# Substitutions in a nanobody directed at an Escherichia fimbrial protein

The target was a fimbrial protein from Escherichia, or possibly one domain of it.

Target sequence: MLSKKNAIIPTTGISEYAFWCIIELCSVRSDKVIKALYEYMVLKHSRNVSCNNNGVSNGYFGCCLAKVEHVIRIVEELLSHHNGAAKKEDLAVIEK

Starting nanobody, numbered sequentially along the chain: EVQLVESGGGLVQAGGSLRLSCVASGISFSERFKAWYRQPPGNERDWVATIYGSFKVPADSVKGRFTVSRDNAKNTLYLQMNSLEPEDTATYYCWDIRLGIWGQGTLVTVSS

Predicted starting complex, target first:
């Protein structure tokens, strides 16, 4: 579980670049639900509007959104681990 | 081996038009996500427009003025830029996540 203070990739208001990177990592492949996710996460439309605009059921959207959110959490864990290790290495070099 | 080559940039007066091209070599563009980005002088790279299948989304700042398109037979991505403004001055890059690379870009300078 990631702290909001540590979040780099927001689940809504995500940038174009980050959204498409995350989608490429996900197993979600339906064009309709990908467009609905884009409207929800990037354009910040409501979930109902995003689903209705693209002919996607709320349940299916919810399932796919959970997959996307899971990938985001794992990516942020990986980034947090990498940045922590890099900072420790930098500090060790300086103190020596 | 794999390259993205942008072209079509140049000097243009405000209100003018340009069409940028991006040719991929060494690999075929997919039908999936592709985008144009731009980097104004001294600033960070900003998103311009995305194409995904038949789905096209321009950034708000260029909506109604710029249109992204592609020709898969020519392995080429296009950006049609109309009603150009001095604020559009930037180096323009095409991008495809599956290729994992950036090209050298093509410079667009819009004079008033």
């Amino acid at each position: 579980m990631l702290s909001k203070k540590n979040a780099i990739i927001p689940t809504t208001g995500i940038s174009e670049y980050a959204f498409w990177c995350i989608i490429e990592l996900c197993s979600v492949r339906s064009d309709k639900v990908i467009k609905a996710l884009y409207e929800y996460m990037v354009l910040k439309h409501s979930r109902n509007v995003s689903c209705n605009n693209n002919g996607v059921s709320n349940g299916y959207f919810g399932c796919c959104l959970a997959k996307v959110e899971h990938v985001i959490r794992i990516v942020e864990e990986l980034l947090s681990h990498h940045n922590g290790a890099a900072k420790k290495e930098d500090l060790a070099v300086i103190e020596k | 081996e794999v390259q993205l080559v942008e072209s079509g940039g140049g000097l243009v007066q405000a209100g003018g038009s340009l069409r940028l091209s991006c040719v991929a070599s060494g690999i075929s563009f997919s039908e999936r996500f592709k985008a144009w980005y731009r980097q104004p002088p001294g600033n960070e790279r900003d998103w311009v427009a995305t194409i995904y299948g038949s789905f096209k989304v321009p950034a708000d700042s260029v909506k109604g003025r710029f249109t992204v398109s592609r020709d898969n037979a020519k392995n080429t991505l296009y950006l049609q830029m109309n009603s150009l403004e001095p604020e559009d001055t930037a180096t323009y890059y095409c991008w495809d996540i599956r290729l994992g690379i950036w090209g050298q870009g093509t410079l667009v300078t819009v004079s008033s």

All structures and outcomes described here were computed rather than measured, and stand as plausible but untested predictions.

## 1. Arg32Ser, Phe33Tyr and Phe55Lys

The first variant combined Arg32Ser and Phe33Tyr in CDR1 with Phe55Lys in CDR2, and was predicted to bind worse than the starting nanobody, which remained the reference. Neither molecule could be placed reliably on the target, so no contact explained the difference.

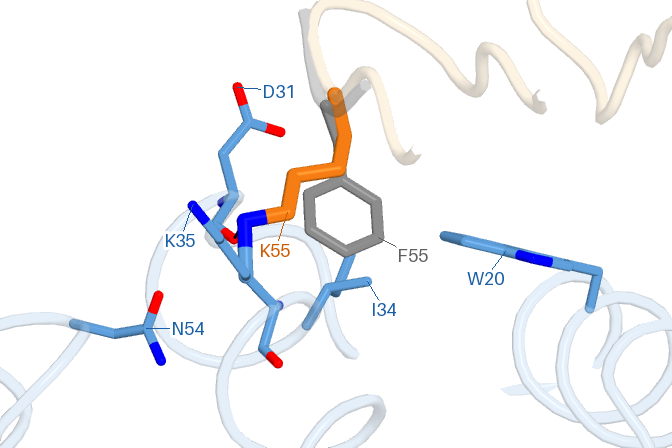
Phe55Lys near target Trp20, Asp31, Ile34 and Lys35, with the old binder laid onto the new pose, the old side chain gray, the new one orange and target residues blue. Throughout, dashed lines are the polar contacts of just the one model drawn; the text follows the consensus of the predictions, so the two can differ.

## 2. Val57Ser and Ile97Lys

Val57Ser in CDR2 with Ile97Lys in CDR3 was disfavored by the calculation. Both exchanged a branched hydrocarbon for a polar group, but the binding geometry remained uncertain, and the pair was dropped without a structural explanation.

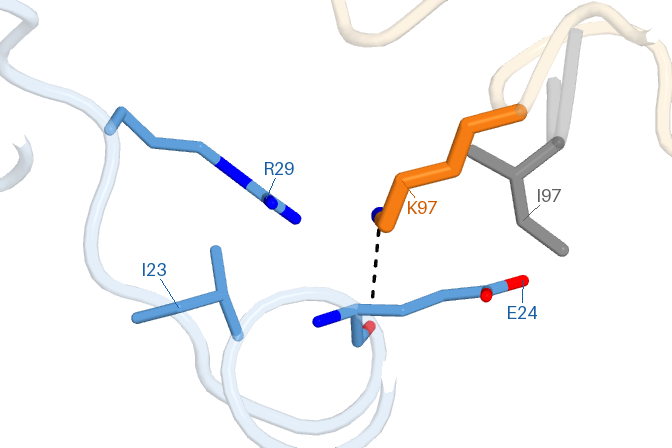
Ile97Lys near target Ile23, Glu24 and Arg29, with the old binder superimposed on the new pose.

## 3. Phe33Asp and Thr50Gly

Phe33Asp together with Thr50Gly in CDR2 was predicted to be neutral, and the reference stood. An aromatic ring became a carboxylate and a small polar side chain was removed, but a tie between two poorly placed binders revealed little about either position.

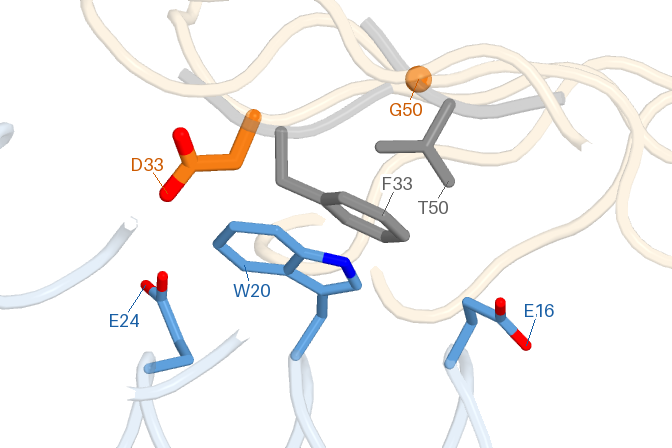
Phe33Asp and Thr50Gly with target Glu16, Trp20 and Glu24.

## 4. Phe29Ile and Arg98Lys

Phe29Ile in CDR1 with Arg98Lys in CDR3 was computed to be favorable, and both were carried forward. The nanobody now adopted a defined pose, in which its Ile29 made no persistent contact and its Lys98 only grazed target Glu24. Such marginal contact did not explain the gain, which may have arisen indirectly through loop conformation and could not be assigned to either substitution.

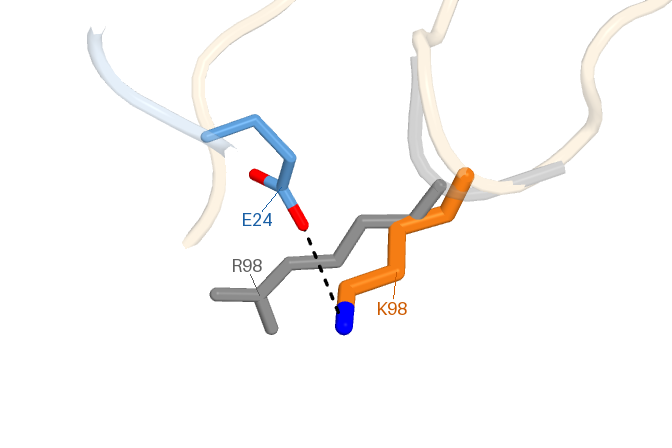
Arg98Lys beside target Glu24.

## 5. Ile97Ala

Ile97Ala was expected to reduce affinity relative to the new reference and was not kept. Binder Ile97 had rested against Cys21 and Glu24 on a target helix; with alanine, the pose became uncertain again. The larger side chain probably helped to steady this arrangement of the interface.

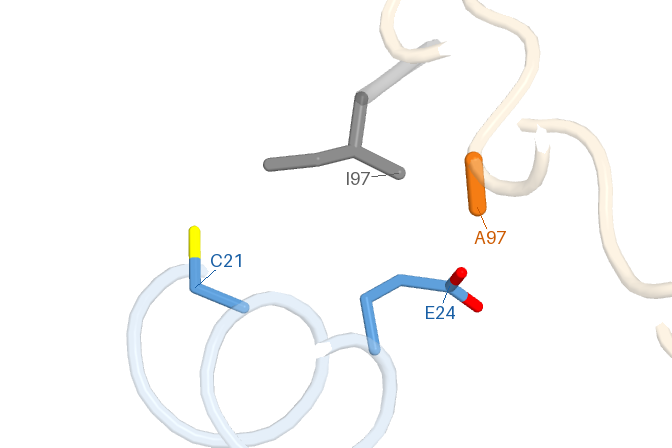
Ile97Ala with target Cys21 and Glu24.

## 6. Phe33Leu, Phe55Leu and Val57Met

The variant bearing Phe33Leu, Phe55Leu and Val57Met was predicted to bind better and became the reference. Binder Leu33 kept the phenylalanine's contact with target Trp20 and added Glu24. Position 55 moved from target Lys35 and Tyr38 to Trp20, Asp31 and Ile34, while Met57 reached target Trp20 as well as Tyr38, which valine had already touched.

The whole pose shifted. Binder Thr50 gave up its packing and hydrogen bond with target Glu16 for a hydrogen bond to Trp20, framework Trp47 settled against target Trp20 and Tyr38, and binder Tyr52 left Trp20. Flexible aliphatic side chains seemed to let the binder close around the target's indole ring, although their individual contributions were not separated.

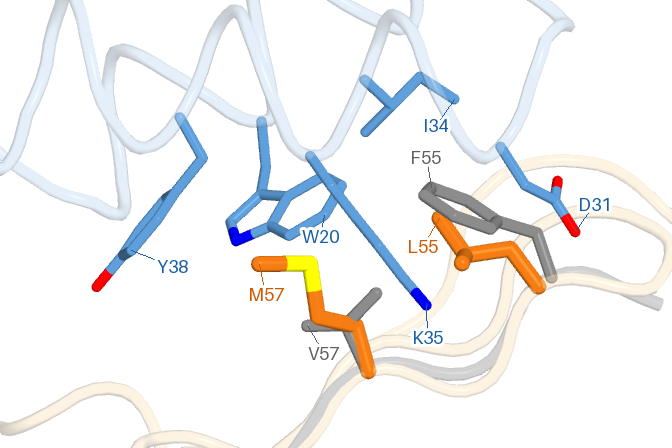
Phe55Leu and Val57Met with target Trp20, Asp31, Ile34, Lys35 and Tyr38, the old binder overlaid on the new pose.

## 7. Ile97Ala

Ile97Ala, made in this new background, was favored by the calculation and carried forward. Isoleucine had contacted target Cys21 and Glu24, whereas alanine retained only Glu24, so added contact at this position did not account for the gain. Possibly the rearranged interface no longer needed support from position 97 and accommodated a small residue more easily. The contrast with variant 5 showed that a substitution's predicted effect could reverse with its surroundings.

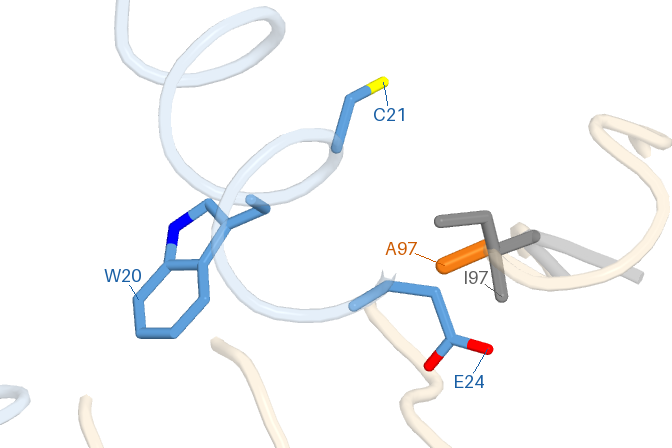
Ile97Ala with target Trp20, Cys21 and Glu24.

## 8. Tyr52Phe and Leu55Asn

Tyr52Phe with Leu55Asn, both in CDR2, was computed to be strongly unfavorable. In the reference, Tyr52 lay against target Ile23, Arg29 and Ile34 and hydrogen-bonded to Arg29. Phenylalanine, which lacks the hydroxyl, lost that bond and lay against target Trp20, Asp31, Ile34 and Lys35 instead.

Binder Asn55 formed hydrogen bonds to target Asp31 and Lys35 but surrendered leucine's packing with Trp20 and Ile34, and binder Ser54 lost its hydrogen bond to Asp31. The new polar contacts apparently did not repay these losses, though either substitution could have dominated.

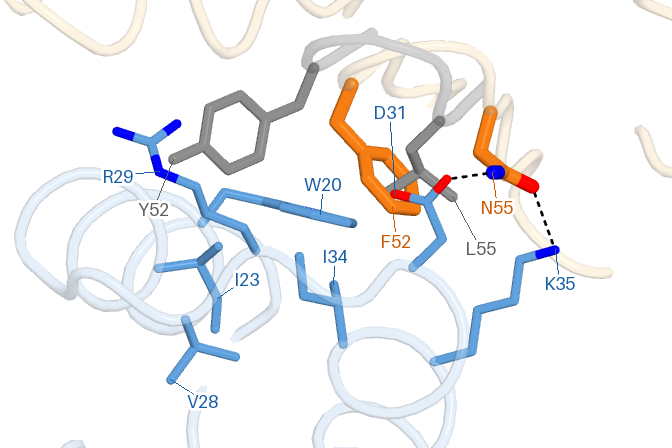
Tyr52Phe and Leu55Asn among target Trp20, Ile23, Arg29, Asp31, Ile34 and Lys35.

## 9. Tyr52Ile, Gly53Arg and Pro58Tyr

The CDR2 substitutions Tyr52Ile, Gly53Arg and Pro58Tyr were together predicted to be neutral and were not retained. Binder Ile52 only brushed target Ile23 and Ile34 and made no bond to Arg29. Where glycine had made no lasting contact, Arg53 formed a salt bridge with target Asp31 and a hydrogen bond to the Arg29 backbone, at the price of bringing like charges together.

Position 58 had no stable contact before or after. Elsewhere, binder Met57 gained target Lys35, while binder Ser54 lost its bond to Asp31 and Leu55 its contact with Trp20. Gains and losses appeared to cancel.

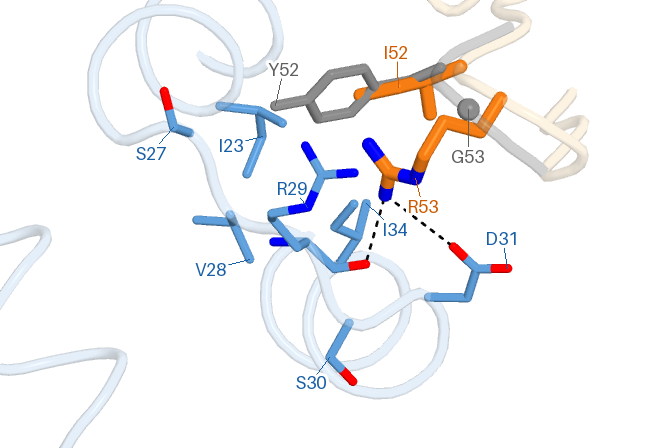
Tyr52Ile and Gly53Arg with target Ile23, Arg29, Asp31 and Ile34.

## 10. Tyr52Ile and Gly53Arg

Tyr52Ile and Gly53Arg by themselves were expected to leave affinity about unchanged, and the reference stayed. Binder Arg53 again engaged target Arg29 and Asp31, Ile52 touched only target Ile34, and the same Ser54 and Leu55 contacts were lost. The resemblance to variant 9 suggested that Pro58Tyr had contributed little.

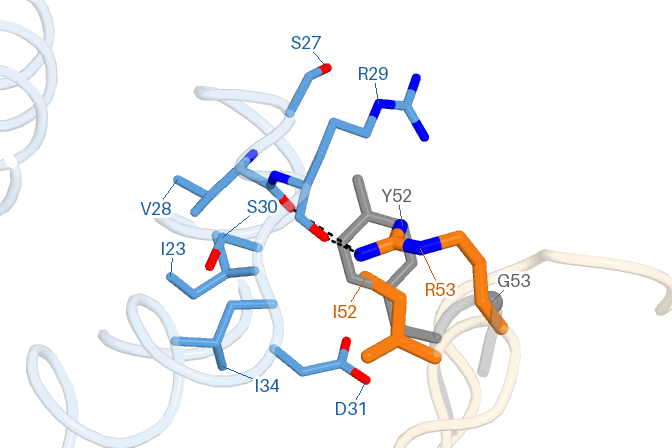
Tyr52Ile and Gly53Arg beside target Ile23, Ile34 and the stretch from Ser27 to Asp31.

## 11. Tyr52Ile

Tyr52Ile alone was predicted to be deleterious. The shorter side chain kept target Ile34 but lost Ile23 and Arg29, including the hydrogen bond. Binder Leu55 also left target Trp20, although binder Arg32 gained a hydrogen bond to the Ile23 backbone. Comparison with variant 10 implied that Arg53 had compensated for the missing tyrosine, plausibly by restoring a hold on the target's Arg29 loop and pairing with Asp31.

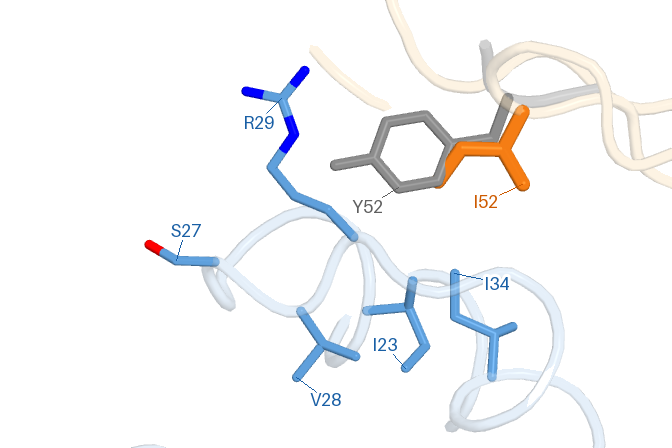
Tyr52Ile with target Ile23, Ser27, Val28, Arg29 and Ile34.

## 12. Leu55Ile

With Leu55Ile, the nanobody was predicted to bind far worse. Isoleucine kept leucine's contacts with target Asp31, Ile34 and Lys35 but not with Trp20. Binder Tyr52 lost its packing with target Arg29 and moved onto Trp20, binder Thr50 lost its hydrogen bond to Trp20, and binder Leu33 lost target Ile23.

Because the two residues are isomers, the result pointed to shape: branching next to the backbone probably fitted poorly and disturbed the neighbors. Position 55 had also lost Trp20 in the neutral variants 9 and 10, so the wider rearrangement seemed the likelier cause.

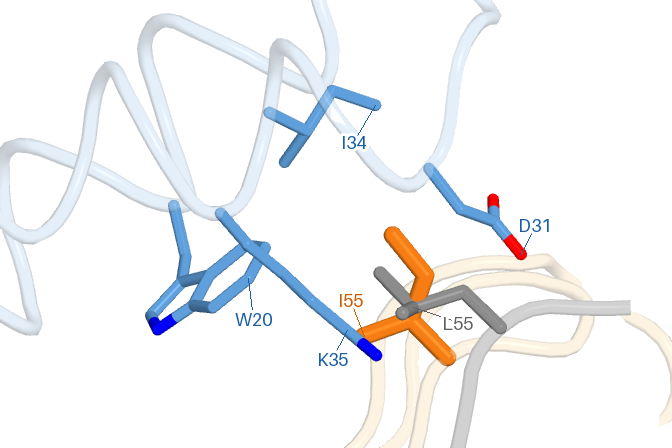
Leu55Ile with target Trp20, Asp31, Ile34 and Lys35.

## 13. Leu33Phe and Leu55Ile

Leu33Phe combined with Leu55Ile was strongly disfavored by the calculation. Binder Leu33 had spanned target Trp20, Ile23 and Glu24, whereas phenylalanine touched only Trp20. Binder Ile55, Trp47 and Thr50 lost interactions with that tryptophan as Tyr52 moved onto it, and framework Tyr37 parted from target Tyr17. Since Leu55Ile alone had carried a large penalty, the phenylalanine's share remained unknown.

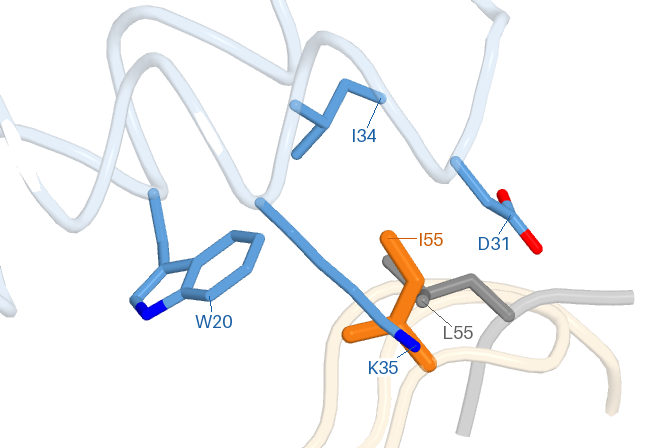
Leu55Ile in this variant, beside target Trp20, Asp31, Ile34 and Lys35.

## 14. Leu33Phe, Tyr52Asp and Lys98Ser

Together, Leu33Phe, Tyr52Asp and Lys98Ser were expected to reduce affinity greatly. Here Phe33 kept all of leucine's partners and added target Ile34, and Ser98, like lysine, only grazed target Glu24. The clearest loss lay at binder position 52, where aspartate scarcely reached target Arg29 and replaced neither the tyrosine's packing nor its hydrogen bond. Binder Arg32 also came against target Arg29, a potentially repulsive pairing.

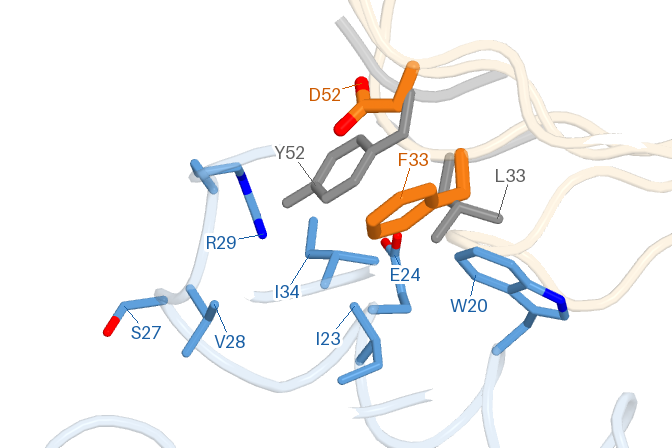
Leu33Phe and Tyr52Asp with target Trp20, Ile23, Glu24, Arg29 and Ile34.

## 15. Leu33Ile, Tyr52Gly and Met57Glu

The combination of Leu33Ile, Tyr52Gly and Met57Glu was computed to be highly unfavorable. Binder Ile33 preserved leucine's packing and added a backbone hydrogen bond to target Glu24. Gly52, however, lost the tyrosine's contacts and merely skimmed target Asp31, while Glu57 kept target Trp20 but lost Tyr38. Binder Arg32 again approached target Arg29. Removing the ring and placing a carboxylate against an aromatic surface were both plausible costs.

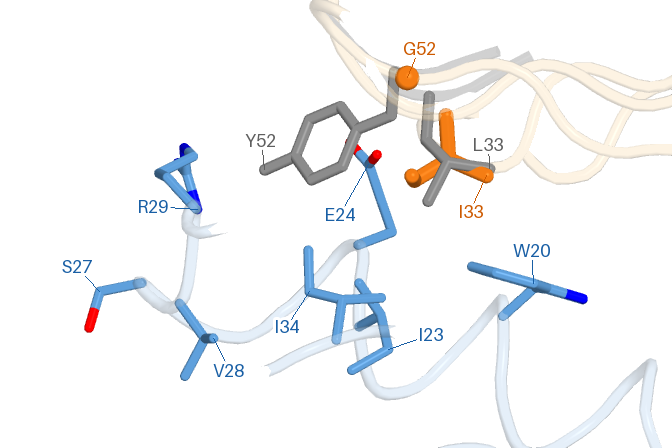
Leu33Ile and Tyr52Gly with target Trp20, Ile23, Glu24, Arg29 and Ile34.

## 16. Ser28Thr and Leu99Ser

Ser28Thr in CDR1 with Leu99Ser in CDR3 was predicted to be neutral and was not adopted. Neither position made sustained contact with the target before or after, consistent with their apparent tolerance.

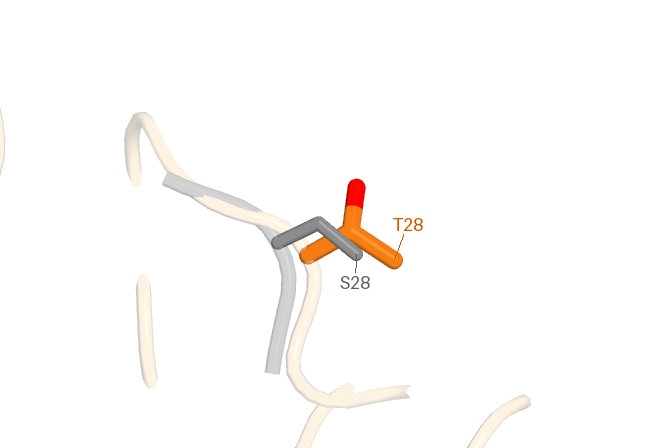
Ser28Thr, with no target residue near enough to be drawn.

## 17. Leu33Trp and Met57Phe

Leu33Trp with Met57Phe was predicted to be severely deleterious. Binder Trp33 kept target Trp20 but exchanged Ile23 and Glu24 for Tyr17 and Cys21, and Phe57 added target Lys35 to methionine's partners. Meanwhile framework Trp47 lost target Trp20 and Tyr38, binder Thr50 lost its hydrogen bond to Trp20, and binder Tyr52 moved onto that residue. One or both of the larger rings probably disrupted the fit around the target's indole.

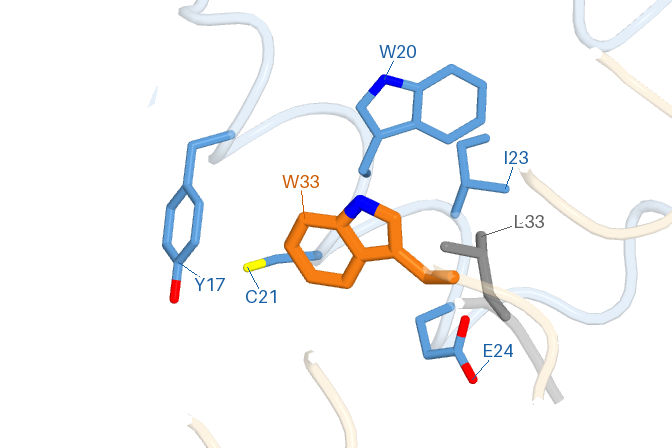
Leu33Trp with target Tyr17, Trp20, Cys21, Ile23 and Glu24.

## The resulting design and what the target favored

Variant 7 was the best overall and was predicted to bind far better than the starting nanobody, with a confidently modelled interface. It carried Phe29Ile, Phe33Leu, Phe55Leu, Val57Met, Ile97Ala and Arg98Lys.

Final sequence: EVQLVESGGGLVQAGGSLRLSCVASGISISERLKAWYRQPPGNERDWVATIYGSLKMPADSVKGRFTVSRDNAKNTLYLQMNSLEPEDTATYYCWDAKLGIWGQGTLVTVSS

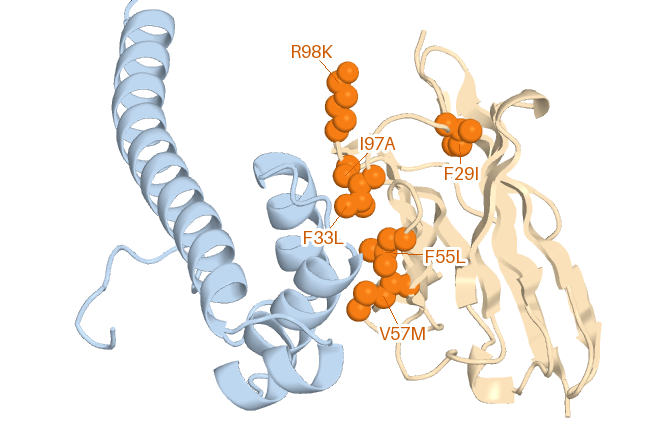
The final complex, with the target pale blue, the binder pale orange and the side chains that differ from the start as orange spheres.

The predictions favored a binder that enclosed target Trp20 with aliphatic side chains, namely Leu33, Leu55 and Met57, supported by Trp47, Trp95 and a hydrogen bond from Thr50. Binder Tyr37, Trp95 and Trp102 covered target Tyr17, although these residues and Trp47 were never varied. At position 52 the preference was for tyrosine, which combined packing against target Ile23 and Ile34 with a hydrogen bond to Arg29; isoleucine matched it only when accompanied by Arg53. Target Glu24 and Asp31 were met by a salt bridge from binder Arg32 and a hydrogen bond from Ser54, respectively. A small alanine was preferred at position 97, but only after the interface had rearranged.

The calculations argued against isoleucine at binder position 55 and against an uncompensated loss of Tyr52. They also disfavored combinations that put asparagine at 55, glutamate at 57, or large rings at 33 and 57. Overall, they favored preserving the close fit around target Trp20 and the hold on the Arg29 loop over adding bulk or hydrogen bonds at their expense.